A phenylalanine on a helix of the target is the landmark of this site, with a leucine beside it and a loop of mixed polar and greasy residues just beyond. The target is PurS, a subunit of phosphoribosylformylglycinamidine synthase, from a Deltaproteobacteria bacterium, and the binder is a 93-residue helical miniprotein. Every structure here is a prediction, and every effect on binding is computed from those structures rather than measured.

Target sequence: MKRSPSSRNDPDPSAKPTLRVEVRILPHPDLHHPEGETVRRALREFGLEGVEELFVGRLIVFTLQGESVAQARRRVEAICRSFLVNPVMETFTLSIEAVG

Starting binder: SKAALMAKIKGILEELISKSEEELAEEAEKLAEEADKHPAGPSIKYDNYIRYFEGLLSNIPDSMTEAEKERAREVLKRMIELVEARKAEAAAQ

In silico complex, binder last:
Amino acid sequence: MKRSPSSRNDPDPSAKPTLRVEVRILPHPDLHHPEGETVRRALREFGLEGVEELFVGRLIVFTLQGESVAQARRRVEAICRSFLVNPVMETFTLSIEAVG
Amino acid sequence: SKAALMAKIKGILEELISKSEEELAEEAEKLAEEADKHPAGPSIKYDNYIRYFEGLLSNIPDSMTEAEKERAREVLKRMIELVEARKAEAAAQ
């Protein structure tokens, strides 16, 4: 089945699709999170008094070539568990999409 | 669950508080060796270790005795100091 025309980047027809990977890392919701409490207090000083729970996390975004979505999910998930994310203190979610 | 998570943290801290100063320094050295091997740069791994110990410090289980809690605070602060010192040494190279 034919694909839609490529973007204005005129990619080489032999090039493989690029994946966009987003890793969203948050403190484990059941744990005390002092940074979140500090930011919550600051927001109350600015008048935003309805904040109940606030978590401060990290977002890691990159592009990846040469992998299927399934391959990328397995490899990036392993890297998160061994390197990017603390498995005791943090949780993560992983989004992987083809860009084009 | 929260109960399972706190039990895991308690187990980690019980092992950590049993260590002598020499054993803590050895542990920090092992962590530093692992961080320094990382090809993307050691600061990421050092920061992960520091964040890990800070998280434990903020989540010492209520089920531990007061003596154990105080020892845990001492040991966790010590590990943070040791890892920060190694991070600073790595950055100076």

That phenylalanine is the target's F83. The binder meets it mainly with helix 3, while helix 1 lies by the target's H28, D30 and L31. All swaps are in the binder, and each design is built from and compared with the best so far, the incumbent.

What does G55→V do in the binder's helix 3? It is predicted to weaken binding. The glycine only grazes the target's M89, and with valine there the complex can't be modelled with confidence. A branched side chain may be too much for the space, though there is no reliable structure to check.

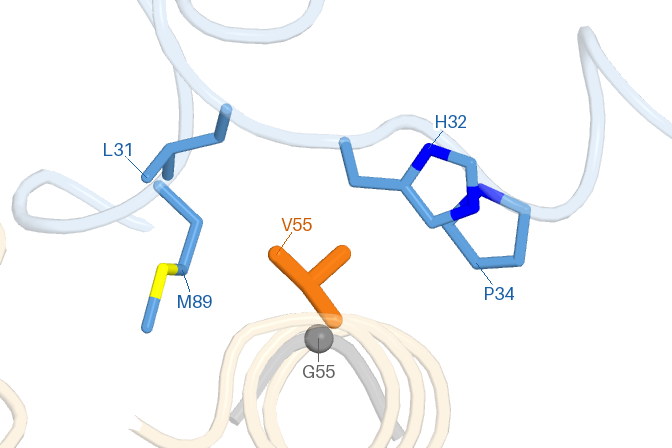
G55→V near the target's L31, H32, P34 and M89, with the old side chain in gray, the new one in orange and target residues in blue. Here and below, any dashes link polar atoms that lie close in one sampled model; the text goes by what most predictions agree on, which may be fewer bonds.

How about L5→M in helix 1 with Y52→H in helix 3? Predicted affinity holds about level, and the incumbent stays. Methionine rests against the target's H28 and L31 as leucine did. Histidine trades the tyrosine's packing against the target's N86 for a hydrogen bond to it, and also touches V88. Both swaps preserve something of the original character, greasy at 5 and a ring at 52, which may be why the pair is tolerated.

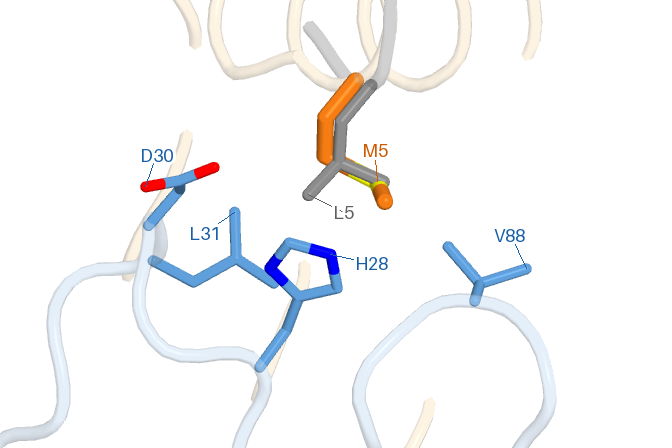
L5→M beside the target's H28, D30, L31 and V88.

What happens with I44→Y in helix 3? The modelled interaction gets stronger, and this design becomes the incumbent. Isoleucine reached only the target's F83. Tyrosine keeps that contact, extends to I60 and L84, and hydrogen-bonds to R58 and the backbone of L84. A large ring tipped with a hydroxyl seems well suited to a greasy patch with polar groups at its edge.

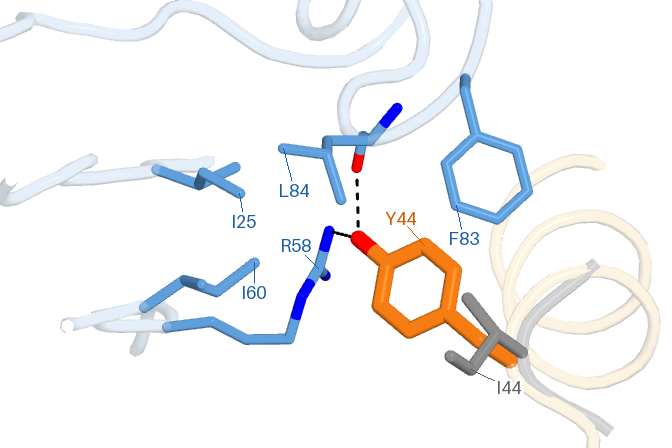
I44→Y among the target's I25, R58, I60, F83 and L84.

Where do Y44→V and Y52→L, both in helix 3, take the design? Its predicted affinity falls. Valine touches only the target's F83, giving up everything the tyrosine had added. Leucine stays against N86 and exchanges M89 for V88, while the binder's I9 picks up M89. The shorter reach at 44 is the likelier cause, but the two swaps aren't separated.

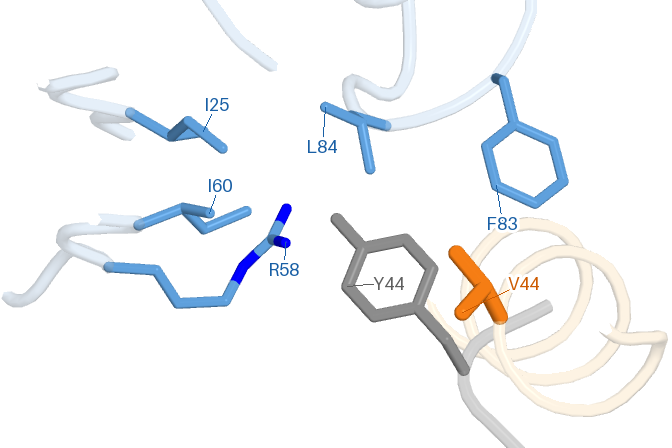
Y44→V with the target's I25, R58, I60, F83 and L84.

What comes of M6→K in helix 1 plus R51→L in helix 3? The predicted effect is strongly negative. Position 6 is marginal either way, brushing the target's L31 before and D30 after. The binder's R51 lay against the target's R58 despite their shared positive charge, whereas leucine hardly reaches R58 or N86. The binder's Y44 also loses I60, and Y52 shifts from M89 to V88. Leucine may be a poor match for this polar spot, though the lysine could contribute.

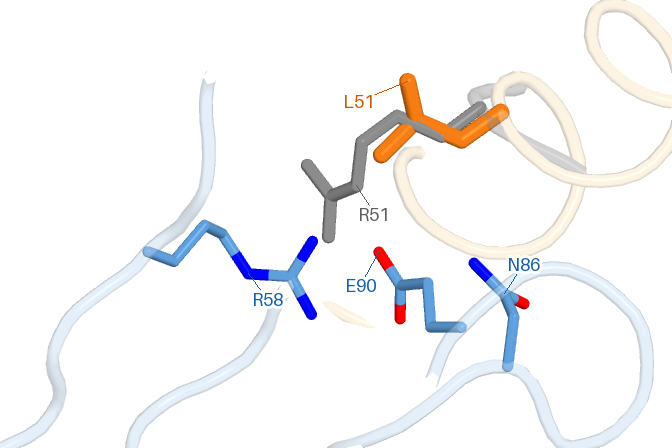
R51→L near the target's R58, N86 and E90.

And L5→N in helix 1 together with Y52→P in helix 3? This design is predicted to bind far worse. The leucine had been nestled against the target's H28, L31 and V88, and the tyrosine against N86 and M89, but now no trustworthy arrangement of the complex emerges. Asparagine puts a polar group into a largely greasy contact, and proline tends to disrupt helices, so either could be responsible.

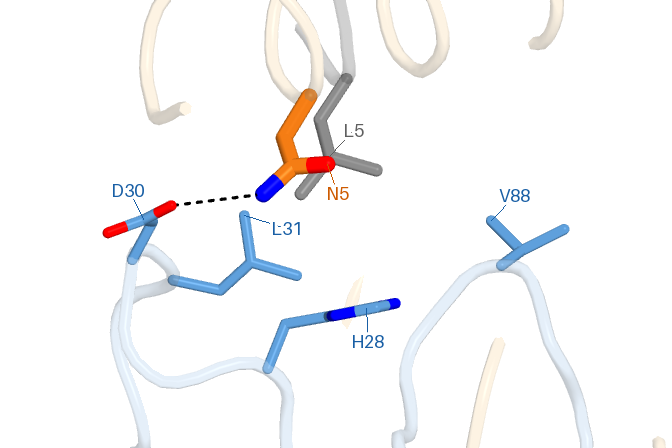
L5→N by the target's H28, D30, L31 and V88.

What is the effect of S1→N, at the binder's very tip? Predicted binding is essentially unchanged, so the swap isn't kept. Serine and asparagine both just skim the target's D30, and exchanging small polar residues this far out appears to matter little.

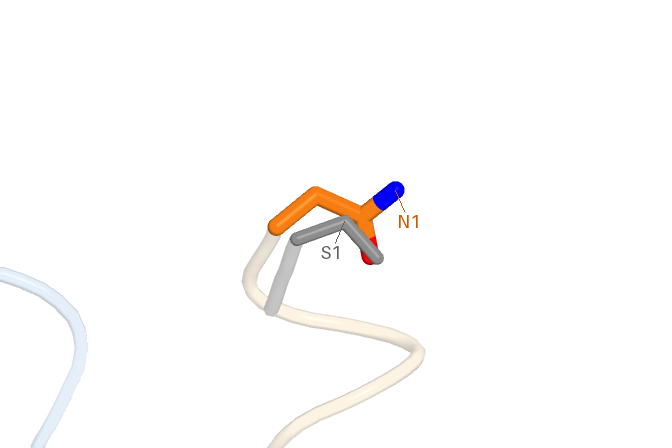
S1→N, with no target residue close enough to be drawn.

How does the binder fare with K8→E in helix 1 and P42→A in helix 3? Predicted affinity rises, and both swaps join Y44 in the new incumbent. Glutamate leans on the target's V88 just as lysine did, and position 42 has no stable contact with the target in either form. Some packing even disappears, between the binder's H38, Y44 and R51 and the target's F83, I60 and R58 respectively. The contacts don't explain the gain, and neither swap can claim it alone.

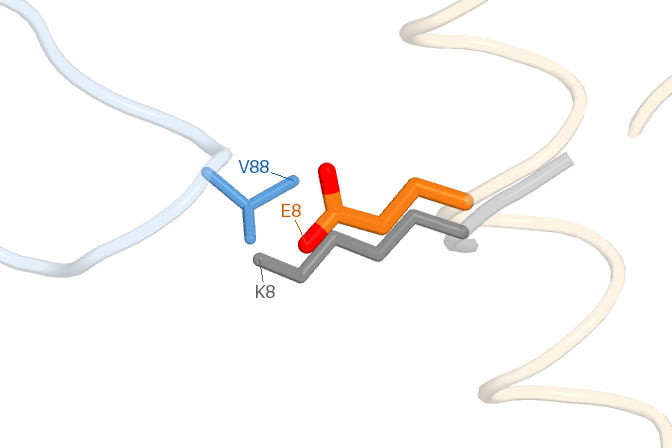
K8→E next to the target's V88.

What about G41→I, in the loop before helix 3? The modelled interaction gets much weaker. Isoleucine does settle against the target's F83, which glycine only brushed. But the binder's K45 loses its hydrogen bond to the backbone of S82, and N48 loses the one to the backbone of L84. The added bulk may nudge helix 3 out of position, or the loop may need glycine's flexibility. An extra greasy contact can cost more than it brings.

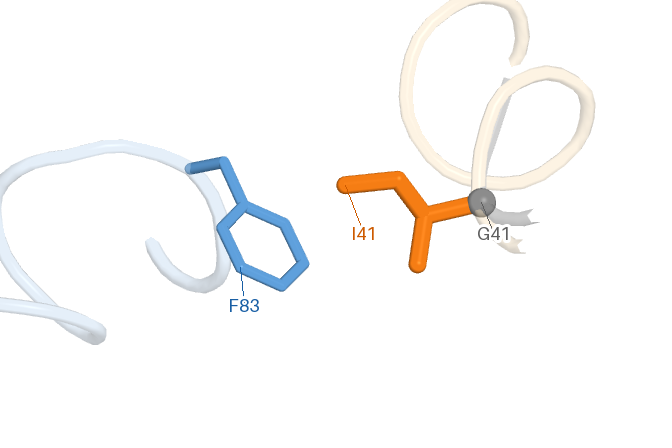
G41→I beside the target's F83.

What follows from N48→D in helix 3? The predicted effect is negative. Asparagine hydrogen-bonds to the backbone of the target's F83 and L84 and rests against N86, to which its own backbone also bonds. Aspartate keeps none of this and sits near the like-charged E90. The binder's K45 also moves its bond from S82 to F83, and E8 and L56 lose V88 and M89. Aspartate has nearly the same shape as asparagine but lacks the amide NH₂ that can donate to backbone carbonyls, which probably explains the loss.

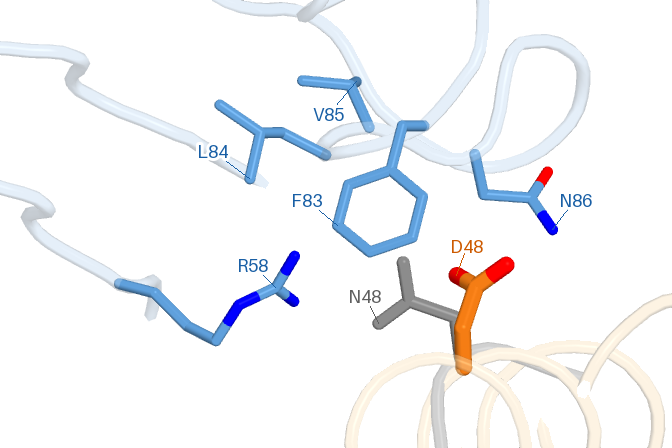
N48→D facing the target's R58, F83, L84, V85 and N86.

How do S1→I at the tip and N48→A in helix 3 play out? Together they are predicted to weaken binding sharply. Isoleucine remains at the fringe, just brushing the target's H28 and D30. Alanine makes no lasting contact, so the asparagine's links to F83, L84 and N86 all vanish. Given the aspartate result and the earlier indifference at position 1, suspicion falls on 48, though alanine isn't tested alone.

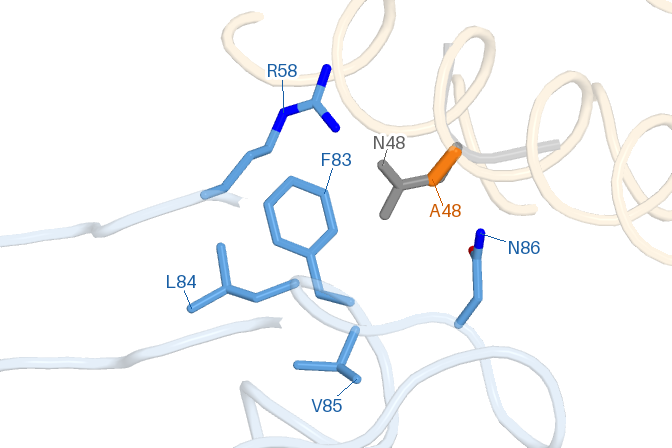
N48→A alongside the target's R58, F83, L84, V85 and N86.

What results from L5→W in helix 1 and Y52→Q in helix 3? Predicted affinity falls steeply. Tryptophan keeps the leucine's partners on the target, H28, L31 and V88, and glutamine keeps N86 and M89 while adding V88. Elsewhere, the binder's I12 replaces E8 against V88, and N48 loses its bond to the L84 backbone. These modest changes don't readily account for so large a drop, although the bulky tryptophan might shift how the helices sit.

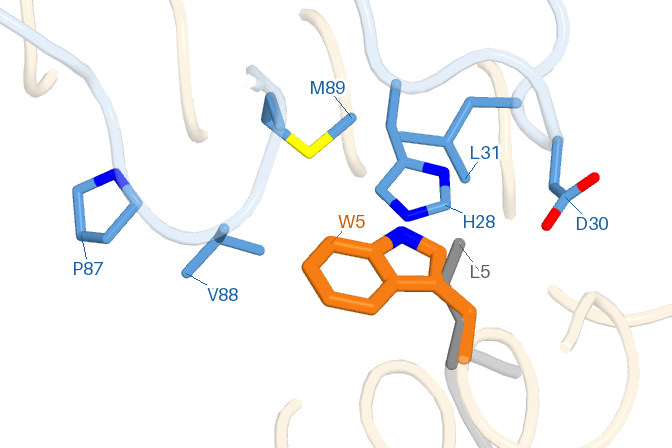
L5→W amid the target's H28, D30, L31, P87, V88 and M89.

What do Y44→V and R51→E do as a pair in helix 3? The binder is predicted to bind much worse. Valine again reaches only the target's F83, losing R58 and L84. Position 51 lies between opposite charges on the target: arginine forms a salt bridge with E90 while close to R58, and glutamate bridges to R58 while close to E90, also hydrogen-bonding to N86. Meanwhile the binder's N48 lets go of the L84 backbone and Y52 leaves N86. Reversing the charge exchanges one likely repulsion for another, and it doesn't make up for whatever valine costs.

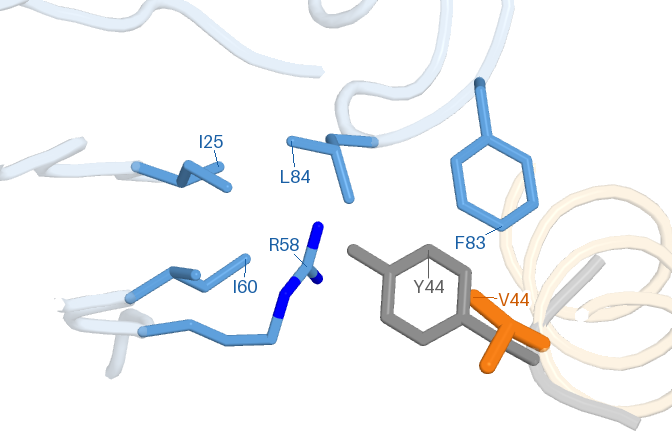
Y44→V set against the target's I25, R58, I60, F83 and L84.

How does R51→P with S58→G, both in helix 3, turn out? The modelled interaction gets weaker. Proline gives up the salt bridge to the target's E90 and only skims N86. Glycine loses the serine's close contact with P34, merely grazing it and H32, and the binder's N48 drops its bond to the F83 backbone. Both new residues are poor helix formers, so a less stable helix may add to the lost contacts.

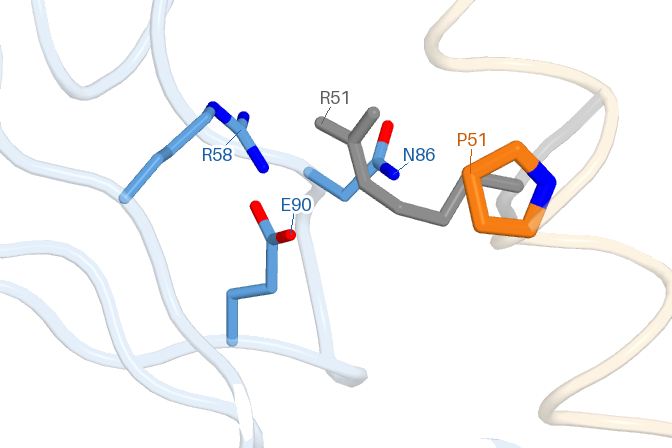
R51→P close to the target's R58, N86 and E90.

What does K2→E do in helix 1? The predicted effect is about neutral, and the incumbent stands. Glutamate lies against the target's D30 as lysine did, now with a like charge. At the edge of the interface, water probably screens much of the repulsion.

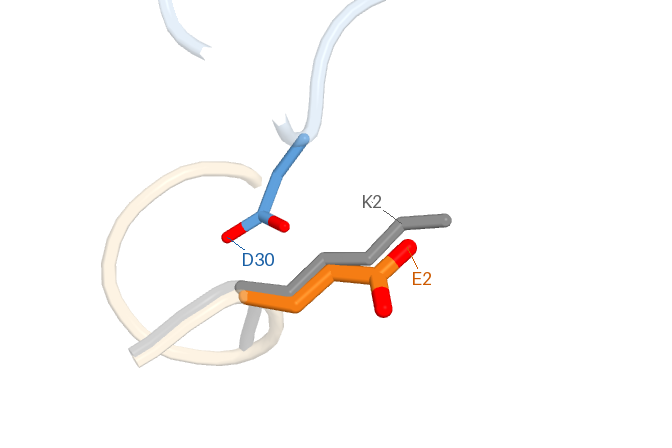
K2→E next to the target's D30.

And what of E8→L in helix 1 with N48→D in helix 3? Predicted affinity drops. Leucine touches the target's V88 as glutamate did. Aspartate again forfeits the links to F83, L84 and N86 and sits near E90, while the binder's K45 again switches from the backbone of S82 to that of F83. This resembles N48→D alone, with no sign that a greasier position 8 compensates.

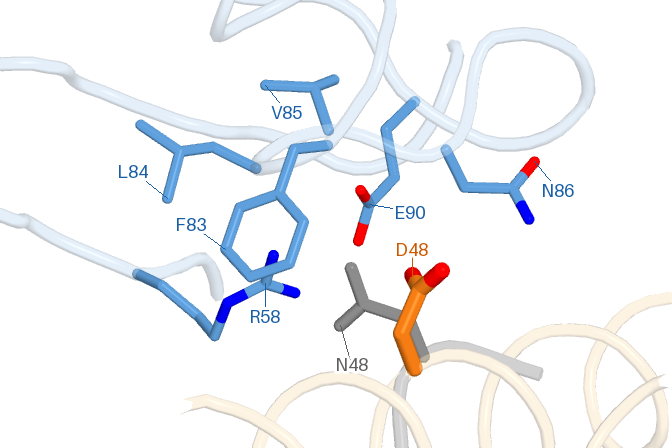
N48→D near the target's R58, F83, L84, V85, N86 and E90.

The best design overall carries I44→Y, K8→E and P42→A. It is predicted to bind far better than the starting binder, and its interface is modelled with confidence.

Final binder: SKAALMAEIKGILEELISKSEEELAEEAEKLAEEADKHPAGASYKYDNYIRYFEGLLSNIPDSMTEAEKERAREVLKRMIELVEARKAEAAAQ

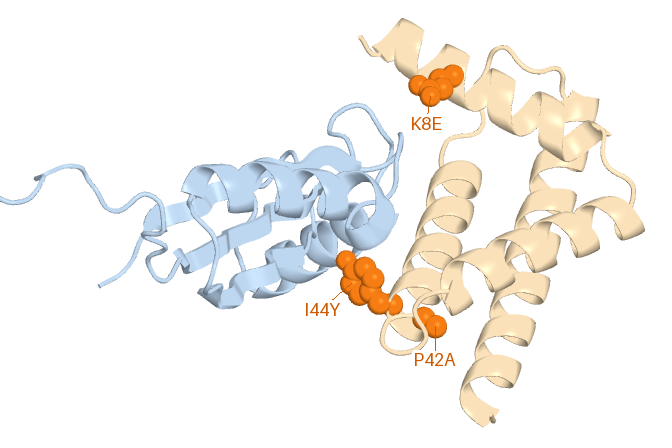
The final complex, with the target in pale blue, the binder in pale orange and the side chains that differ from the start as orange spheres.

For this target, the predictions favor a helix that combines packing around F83 with hydrogen bonds to the nearby backbone. The binder's position 44 does best with tyrosine, large enough to span the target's R58, F83 and L84 and able to bond to the L84 backbone. Position 48 favors asparagine, whose neutral amide engages the backbone of F83 and L84, with K45 bonding to that of S82. These backbone bonds slip in many of the designs predicted to be weaker.

With less certainty, since their swaps came in pairs, the predictions favor arginine at the binder's 51 near the target's E90, a ring at 52 against N86, and a medium-sized greasy residue at 5 against H28 and L31. E8 and A42 are favored as a pair, and positions 1 and 2 tolerate the polar swaps tried. The things to avoid are branched bulk in place of the glycines at 41 and 55, a negative charge at 48, and probably a small side chain at 44 or 48 or a proline in the middle of helix 3.